# Fitting a minibinder to an Arm DNA-binding domain

The site on this target, an Arm DNA-binding domain-containing protein from Flavobacteriaceae, posed a mixed chemical problem. Nonpolar side chains from a helix and a sheet lay beside an exposed strand edge, with lysines and arginines around them. A binder had to accommodate greasy surface, backbone hydrogen-bonding groups and positive charge together.

Target sequence: MTIMRTSNTFSVLFWVDPKREVNHHVMIYARITVNQKRVLVSLKQKISIDLWDFQKRRAKGSSTKAKQINHYLDSVKARFFHCYQELTSKGKKLQES

The starting design was a 72-residue minibinder: MSERERERRRMRRFFNRIARELGLEIVIPADDTERLRNLSIEELRRLRRRYRDDSLPYEMVAEILREKEAAQ

The two are predicted to dock like this:
């Protein structure tokens, strides 16, 4: 039973709130999970609700706007993952005195 | 201070650091679930009304509320 919980976990899930549409745009949020701890953050980035793919949780298509948004989403995930790796590699040394 | 409390503080610092570096805003901190479980049923119902019913904050509060109502 304890073996199932020994690995570190990390995930990022992007989502929008369609009920908060203003002028056809919605704010993008991220739920970040690290070892079963979750935080909800605002990316402070809006997207046209028509451009958002609700199933894939990213911008649709290959337009310049879609590529720019998806590149930004990828960079956010990568930066969180980088910091997660740094914390994990230092996990035994991170003690509050 | 217990090891669990030390881990919670490390995780809080981790999320705060990343949000600050990326210029992002934390909307719901990672360790608020424990605080929410200490609220009364009425306080949880009032808090739930502040969120949209398809949002993650709503789902988190609704889950805790269901657990408390089932234990009533």
């Amino acid at each position: 039973m304890t073996i199932m919980r020994t690995s570190n976990t990390f995930s990022v899930l992007f989502w929008v709130d369609p009920k908060r549409e203003v002028n056809h745009h919605v704010m993008i949020y991220a739920r970040i999970t690290v070892n079963q701890k979750r935080v909800l953050v605002s990316l402070k980035q809006k997207i046209s609700i028509d451009l958002w793919d609700f199933q894939k949780r990213r911008a649709k298509g290959s337009s310049t706007k879609a590529k720019q948004i998806n590149h930004y989403l990828d960079s956010v995930k990568a930066r969180f993952f980088h910091c997660y790796q740094e914390l994990t590699s230092k996990g035994k040394k991170l003690q509050e005195s | 201070m217990s090891e669990r409390e030390r881990e919670r503080r490390r995780m809080r610092r981790f999320f705060n650091r990343i949000a600050r570096e990326l210029g992002l805003e934390i909307v719901i901190p990672a360790d608020d679930t424990e605080r929410l479980r200490n609220l009364s049923i009425e306080e949880l119902r009032r808090l739930r009304r502040r969120y949209r019913d398809d949002s993650l904050p709503y789902e988190m509060v609704a889950e805790i509320l269901r657990e408390k109502e089932a234990a009533q």

All structures and binding effects described here came from computation, and none was measured. Each variant was made from the working design, the best one so far, and compared with it. Mutations always refer to the binder.

## The first helix, the strand and the loops

The first variant combined arginine 6 to proline with glutamate 25 to alanine. Arg6, in the first helix, had no steady target contact, while Glu25, in the strand, formed a backbone hydrogen bond with target Ser42. The variant was predicted to bind more weakly, and its placement on the target was uncertain. Alanine can make the same backbone bond, so proline's disruption of the helix was a plausible cause.

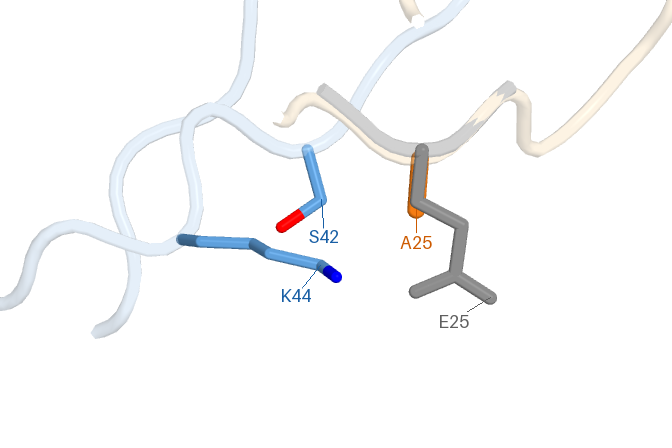
Glutamate 25 to alanine near target Ser42 and Lys44, with the old side chain gray, the new one orange and target residues blue. Only one of the repeated predictions is pictured each time, with dashes for its possible hydrogen bonds; the text follows the consensus of the predictions, so the two can differ.

Arginine 8 to lysine came with arginine 52 to tyrosine. Arg8 made no lasting contact from the first helix, and the loop residue Arg52 lay against target Lys19 and Arg20. This was expected to be a weaker binder, with no reliable docking arrangement. Removing a positive charge near the target's Arg20 had not been enough to help.

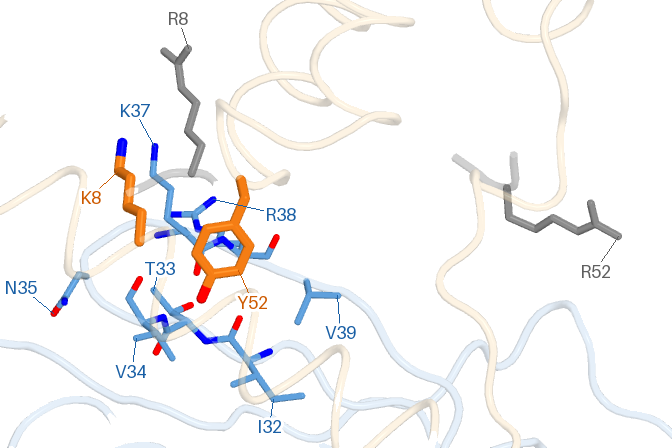
Arginine 52 to tyrosine and arginine 8 to lysine, laid onto the earlier pose, with target residues including Val34, Lys37 and Arg38.

Arginine 17 to glycine was paired with leucine 24 to asparagine. Arg17 formed a salt bridge from the first helix to target Glu86, and Leu24, in the following loop, rested on target Val41, Leu43 and Phe80. Binding was predicted to be weaker, and the complex was poorly defined. Glycine may have loosened the helix, or the polar asparagine may have suited those greasy neighbors badly.

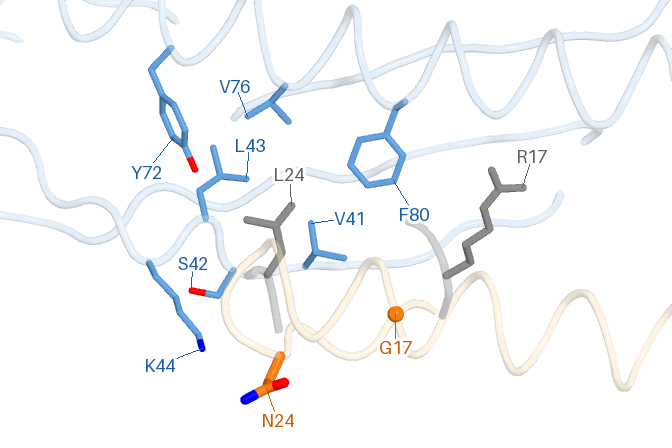
Leucine 24 to asparagine and arginine 17 to glycine, laid onto the earlier pose, with target Val41, Leu43, Val76 and Phe80.

Another variant joined arginine 17 to glutamine with isoleucine 28 to glutamate. Besides the Arg17 salt bridge, this involved a strand residue that both hydrogen-bonded to the backbone of target Leu40 and covered its side chain. It was expected to be a weaker binder and found no convincing position. Placing a carboxylate against leucine may have been costly.

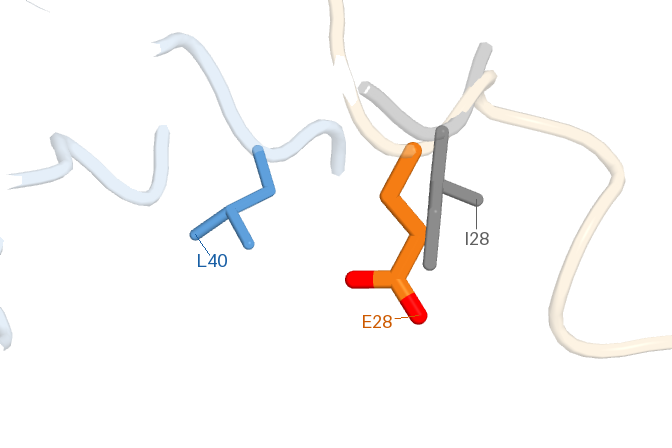
Isoleucine 28 to glutamate beside target Leu40.

Glycine 23 to isoleucine, glutamate 25 to aspartate and alanine 30 to arginine were made together. The loop residue Gly23 grazed target Lys44, Glu25 paired with target Ser42, and Ala30, in the second helix, touched target Lys37. The result was predicted to bind more weakly, without a dependable pose. Lost loop flexibility, aspartate's poor fit to strands and repulsion between arginine and lysine were all possible causes.

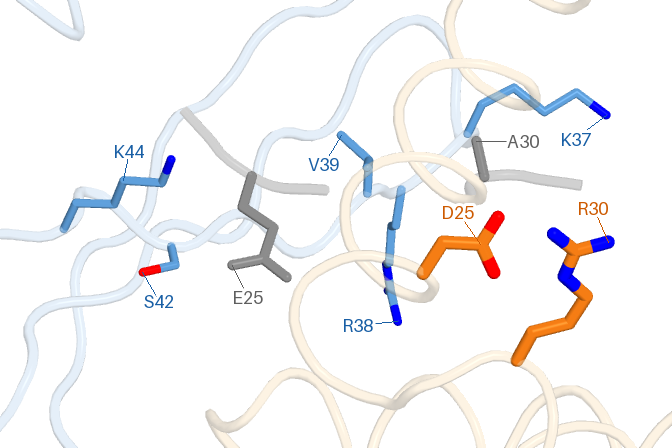
Glutamate 25 to aspartate and alanine 30 to arginine, laid onto the earlier pose, with target Lys37, Arg38, Ser42 and Lys44.

Phenylalanine 14 to methionine accompanied arginine 52 to methionine and aspartate 53 to asparagine. From the first helix, Phe14 reached target Val34, Cys83, Tyr84 and Leu87. Arg52 and Asp53 both met target Lys19, the aspartate through a salt bridge. Weaker binding was predicted, and the interface could not be placed with confidence. Giving up either the broad ring or the charge pair could have accounted for this.

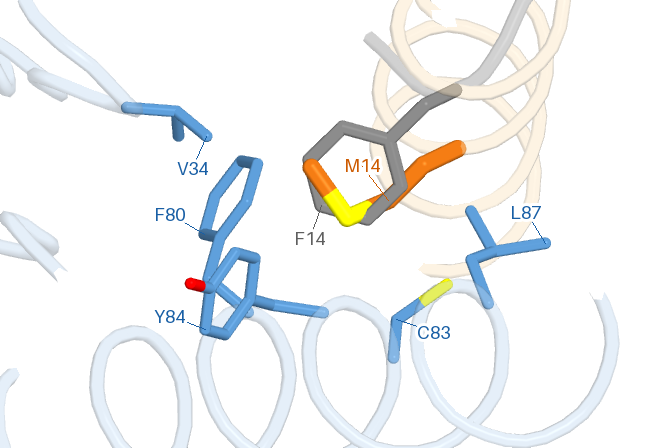
Phenylalanine 14 to methionine among target Val34, Phe80, Cys83, Tyr84 and Leu87.

## Around the target's sheet

Arginine 10 to alanine was combined with serine 55 to alanine. Arg10 had no regular partner on the target, whereas the loop residue Ser55 lay on target Trp15. This variant was expected to be a weaker binder, and its orientation was unresolved. The contacts offered little explanation.

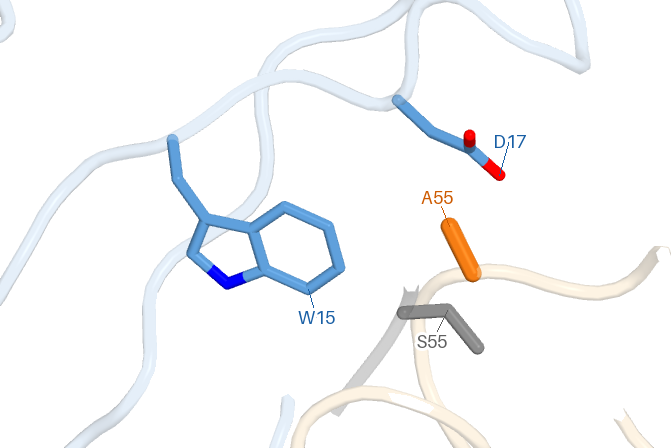
Serine 55 to alanine near target Trp15 and Asp17.

Arginine 9 to glutamate, arginine 52 to serine and leucine 56 to lysine followed. Arg9 made no steady contact, Arg52 met target Lys19 and Arg20, and Leu56, in the fourth helix, covered target Trp15, Arg31 and Leu40. The variant was predicted to bind more weakly and lacked a credible pose. Lysine may have brought an unwelcome charge to a largely nonpolar patch bordered by arginine.

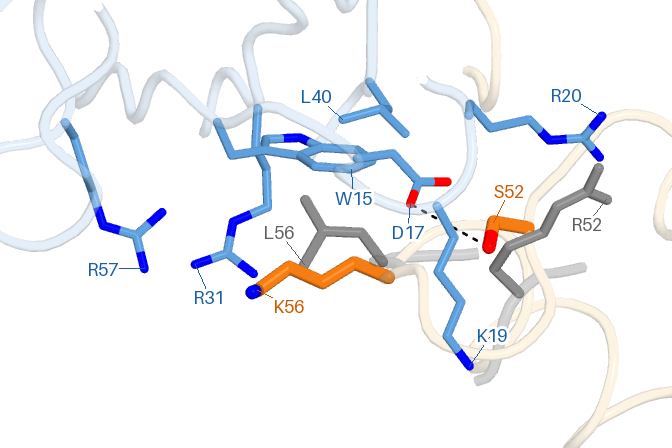
Leucine 56 to lysine and arginine 52 to serine, with target Trp15, Lys19, Arg20, Arg31 and Leu40.

Leucine 22 to glutamine, isoleucine 26 to glutamate and leucine 56 to proline formed another set. Leu22, at the end of the first helix, touched target Arg79 and Phe80. Ile26 met target Val39 from the strand, and Leu56 occupied the patch around target Trp15. A weaker binder was expected, with no trustworthy placement. Nonpolar packing was altered in several places at once, so no mutation could be singled out.

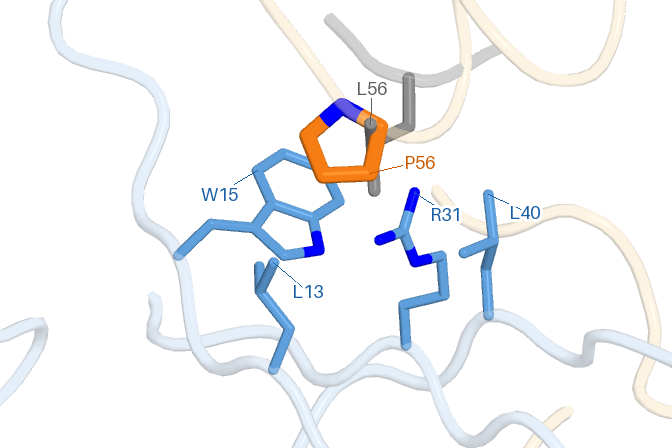
Leucine 56 to proline near target Leu13, Trp15, Arg31 and Leu40.

Valine 27 to glutamine was tried with arginine 52 to serine, again changing the neighbor of target Lys19 and Arg20. Val27 contacted target Tyr29, Leu40, Val41 and Ser42, and bonded to the Leu40 backbone. The pair was predicted to bind more weakly, leaving the geometry in doubt. Valine's branched, nonpolar side chain favors strands, and glutamine may have supported the pairing less well.

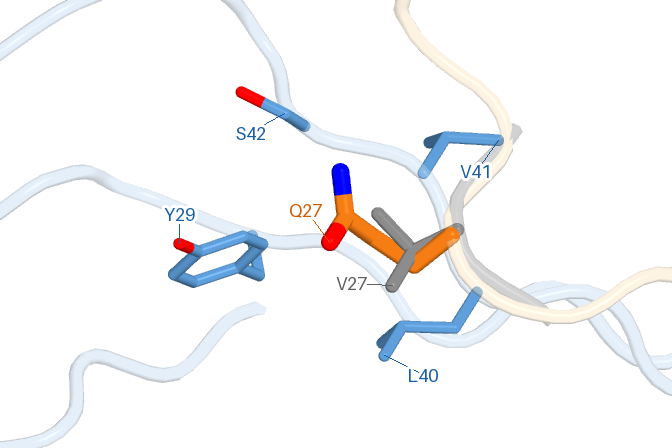
Valine 27 to glutamine beside target Tyr29, Leu40, Val41 and Ser42.

## The face of the target's helix

Isoleucine 18 to arginine was made alone. Ile18 extended from the first helix onto target Phe80 and Cys83. The variant was expected to be a weaker binder, and no clear bound arrangement emerged. Here the effect belonged to one mutation, probably because a charged group was poorly accommodated on this nonpolar surface.

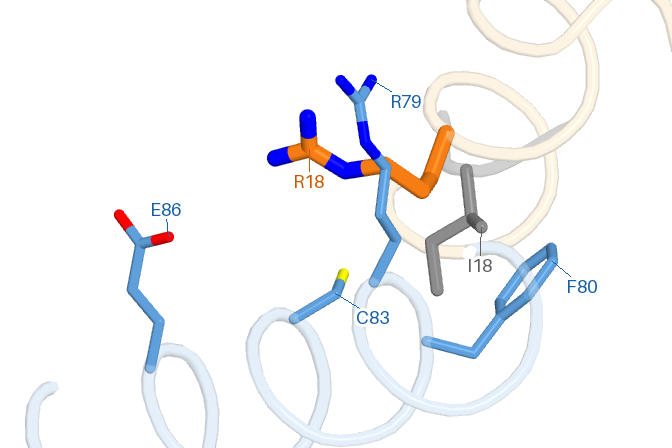
Isoleucine 18 to arginine near target Arg79, Phe80, Cys83 and Glu86.

Leucine 24 to isoleucine came with arginine 37 to glutamine. Leu24 sat on target Val41, Leu43 and Phe80, while Arg37, in the second helix, had no persistent contact. This variant was predicted to bind more tightly and became the working design.

Ile24 kept the same partners, and Gln37 brushed target Gln36 and Arg38. The binder's Leu22 gained target Val76 and its Met60 gained target Leu40, although its Val27 lost target Tyr29. Either subtly different packing or less positive charge near a basic surface could have helped.

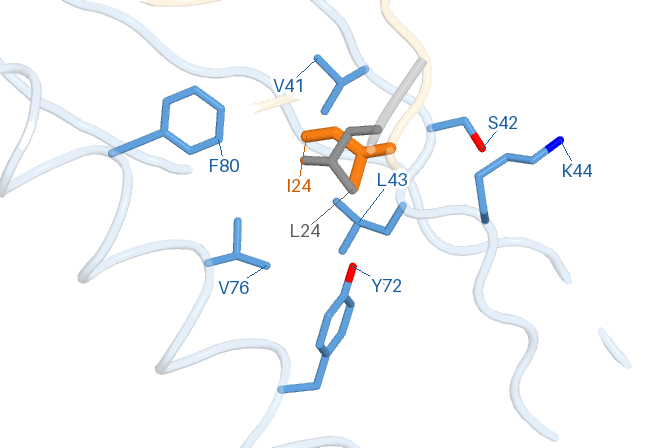
Leucine 24 to isoleucine among target Val41, Leu43, Val76 and Phe80.

Isoleucine 18 to leucine, isoleucine 24 to phenylalanine and alanine 30 to leucine were introduced together. In the working design, Ile18 touched target Arg79, Phe80 and Cys83, Ile24 touched target Val41, Leu43 and Phe80, and Ala30 only skimmed target Arg38 and Val39. The combination was expected to be a much stronger binder, and all three mutations were carried forward.

Leu18 retained target Phe80 and Cys83, Phe24 added target Val76 to its partners, and Leu30 lay against target Lys37. The binder's Phe15 and Arg17 gained target Lys37 and Leu87, respectively, while its Phe14 and Phe15 lost target Cys83 and Phe80. Fuller nonpolar packing was a likely explanation, though the share of each mutation was unknown.

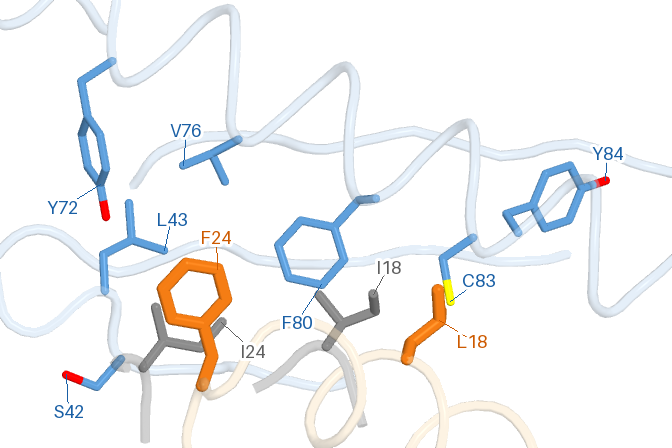
Isoleucine 24 to phenylalanine and isoleucine 18 to leucine, with target Leu43, Val76, Phe80, Cys83 and Tyr84.

Leucine 22 to asparagine was paired with arginine 49 to glutamate. Leu22 rested on target Arg79 and Phe80, and Arg49, in the third helix, had no steady partner. Predicted binding was about the same, so the working design stayed. Asn22 formed a hydrogen bond to target Arg79, which may have offset the lost packing.

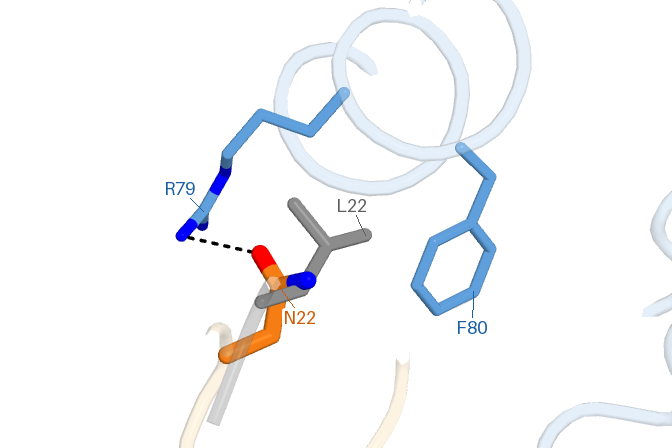
Leucine 22 to asparagine beside target Arg79 and Phe80.

Leucine 22 to tryptophan changed that same neighbor of target Arg79 and Phe80 on its own. It was predicted to bind far more weakly. Trp22 met target Val76 and Arg79 but no longer Phe80. The binder's Phe14, Phe15 and Arg17 also lost target Val34, Lys37 and Leu87, respectively, suggesting that the bulky ring had displaced the first helix.

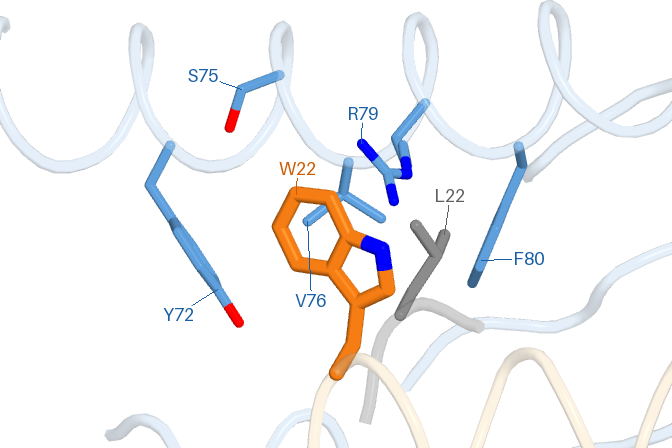
Leucine 22 to tryptophan near target Tyr72, Val76, Arg79 and Phe80.

Phenylalanine 15 to tyrosine, leucine 22 to phenylalanine and aspartate 54 to glutamate were then combined. Phe15 lay against target Ile32, Val34, Lys37, Arg38 and Val39, Leu22 against target Arg79 and Phe80, and the loop residue Asp54 against target Lys19. A much weaker binder was expected.

Tyr15 lost target Lys37 and Arg38, Phe22 added target Cys83, and Glu54 only grazed target Arg20. As with tryptophan, the binder's Phe14 and Arg17 lost target Val34 and Leu87. Bulk at position 22 was again a suspect, but so was burial of the tyrosine hydroxyl.

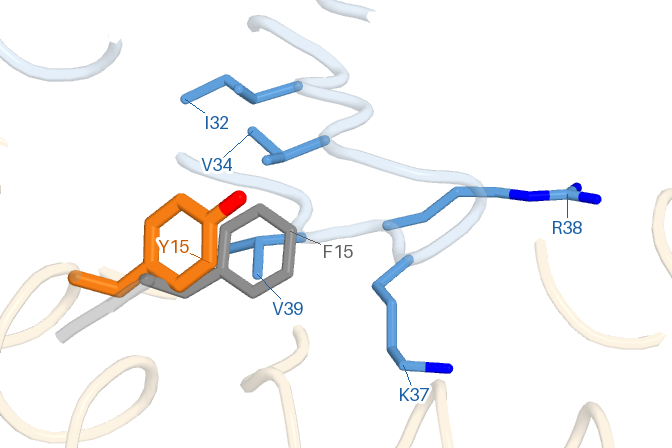
Phenylalanine 15 to tyrosine among target Ile32, Val34, Lys37, Arg38 and Val39.

## The binder's second and third helices

Arginine 49 to glutamate was tested alone, at a position without steady target contacts. It was predicted to bind about as tightly as the working design and was not kept. Glu49 found no partner either, although the binder's Leu22 gained a backbone hydrogen bond to target Arg79. This suggested that the earlier Asn22 had been tolerated in its own right.

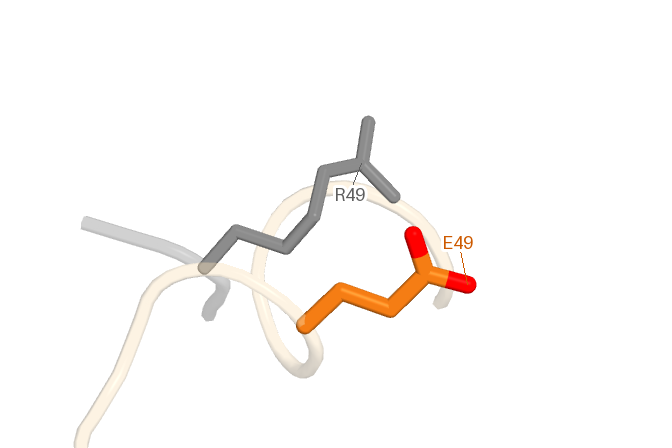
Arginine 49 to glutamate, with no target residue close enough to draw.

Leucine 36 to methionine altered a second-helix residue that had no lasting contact with the target. The variant was expected to be a stronger binder and became the working design. Met36 made no steady contact either, so the interface did not explain the gain. An effect on the binder's own packing was possible.

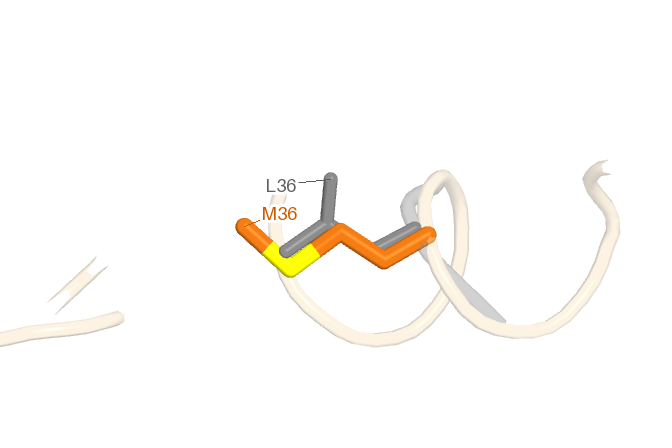
Leucine 36 to methionine, with no target residue near enough to show.

## The assembled interface

This last working design was the best overall: MSERERERRRMRRFFNRLARELGFEIVIPLDDTERMQNLSIEELRRLRRRYRDDSLPYEMVAEILREKEAAQ

It carried Leu18, Phe24, Leu30, Met36 and Gln37 in place of the original residues. It was predicted to bind far more tightly than the starting design, with a confidently modelled interface.

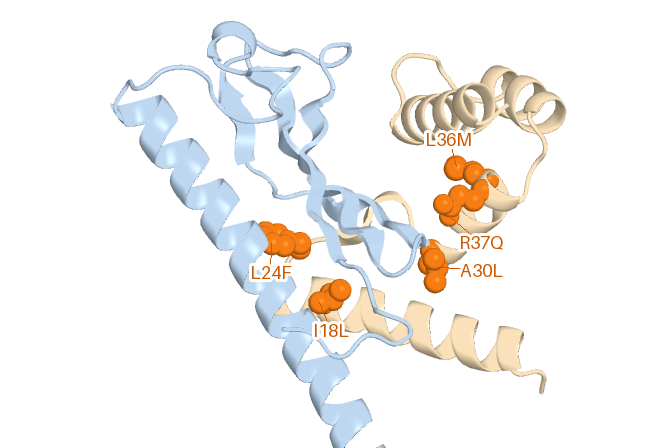
The whole final complex, with the target pale blue, the binder pale orange and side chains that differ from the start as orange spheres.

The predictions favored a nonpolar core. Binder Phe14 and Phe15 covered the region of target Ile32, Val34, Val39, Tyr84 and Leu87, while Leu18 and Phe24 gathered around target Phe80. The best design had an aliphatic side chain at position 18, an aromatic one at 24 and a leucine at 30 against target Lys37. Position 22 accepted leucine or asparagine.

Beside this core, binder Glu25, Val27 and Ile28 paired with the target backbone at Ser42 and Leu40, and Leu56 and Met60 covered target Trp15 and Leu40. Nonpolar side chains appeared to suit positions 27, 28 and 56. At the rim, binder Glu34 formed a salt bridge with target Lys37, and Glu63 and Glu67 did so with target Arg31 and Arg38, though no variant tested these glutamates.

The clearest things to avoid were arginine at binder position 18 and tryptophan at 22. Less directly, because those mutations came in groups, the predictions argued against helix-breaking residues and against polar or charged groups in the nonpolar core and along the strand's packing face.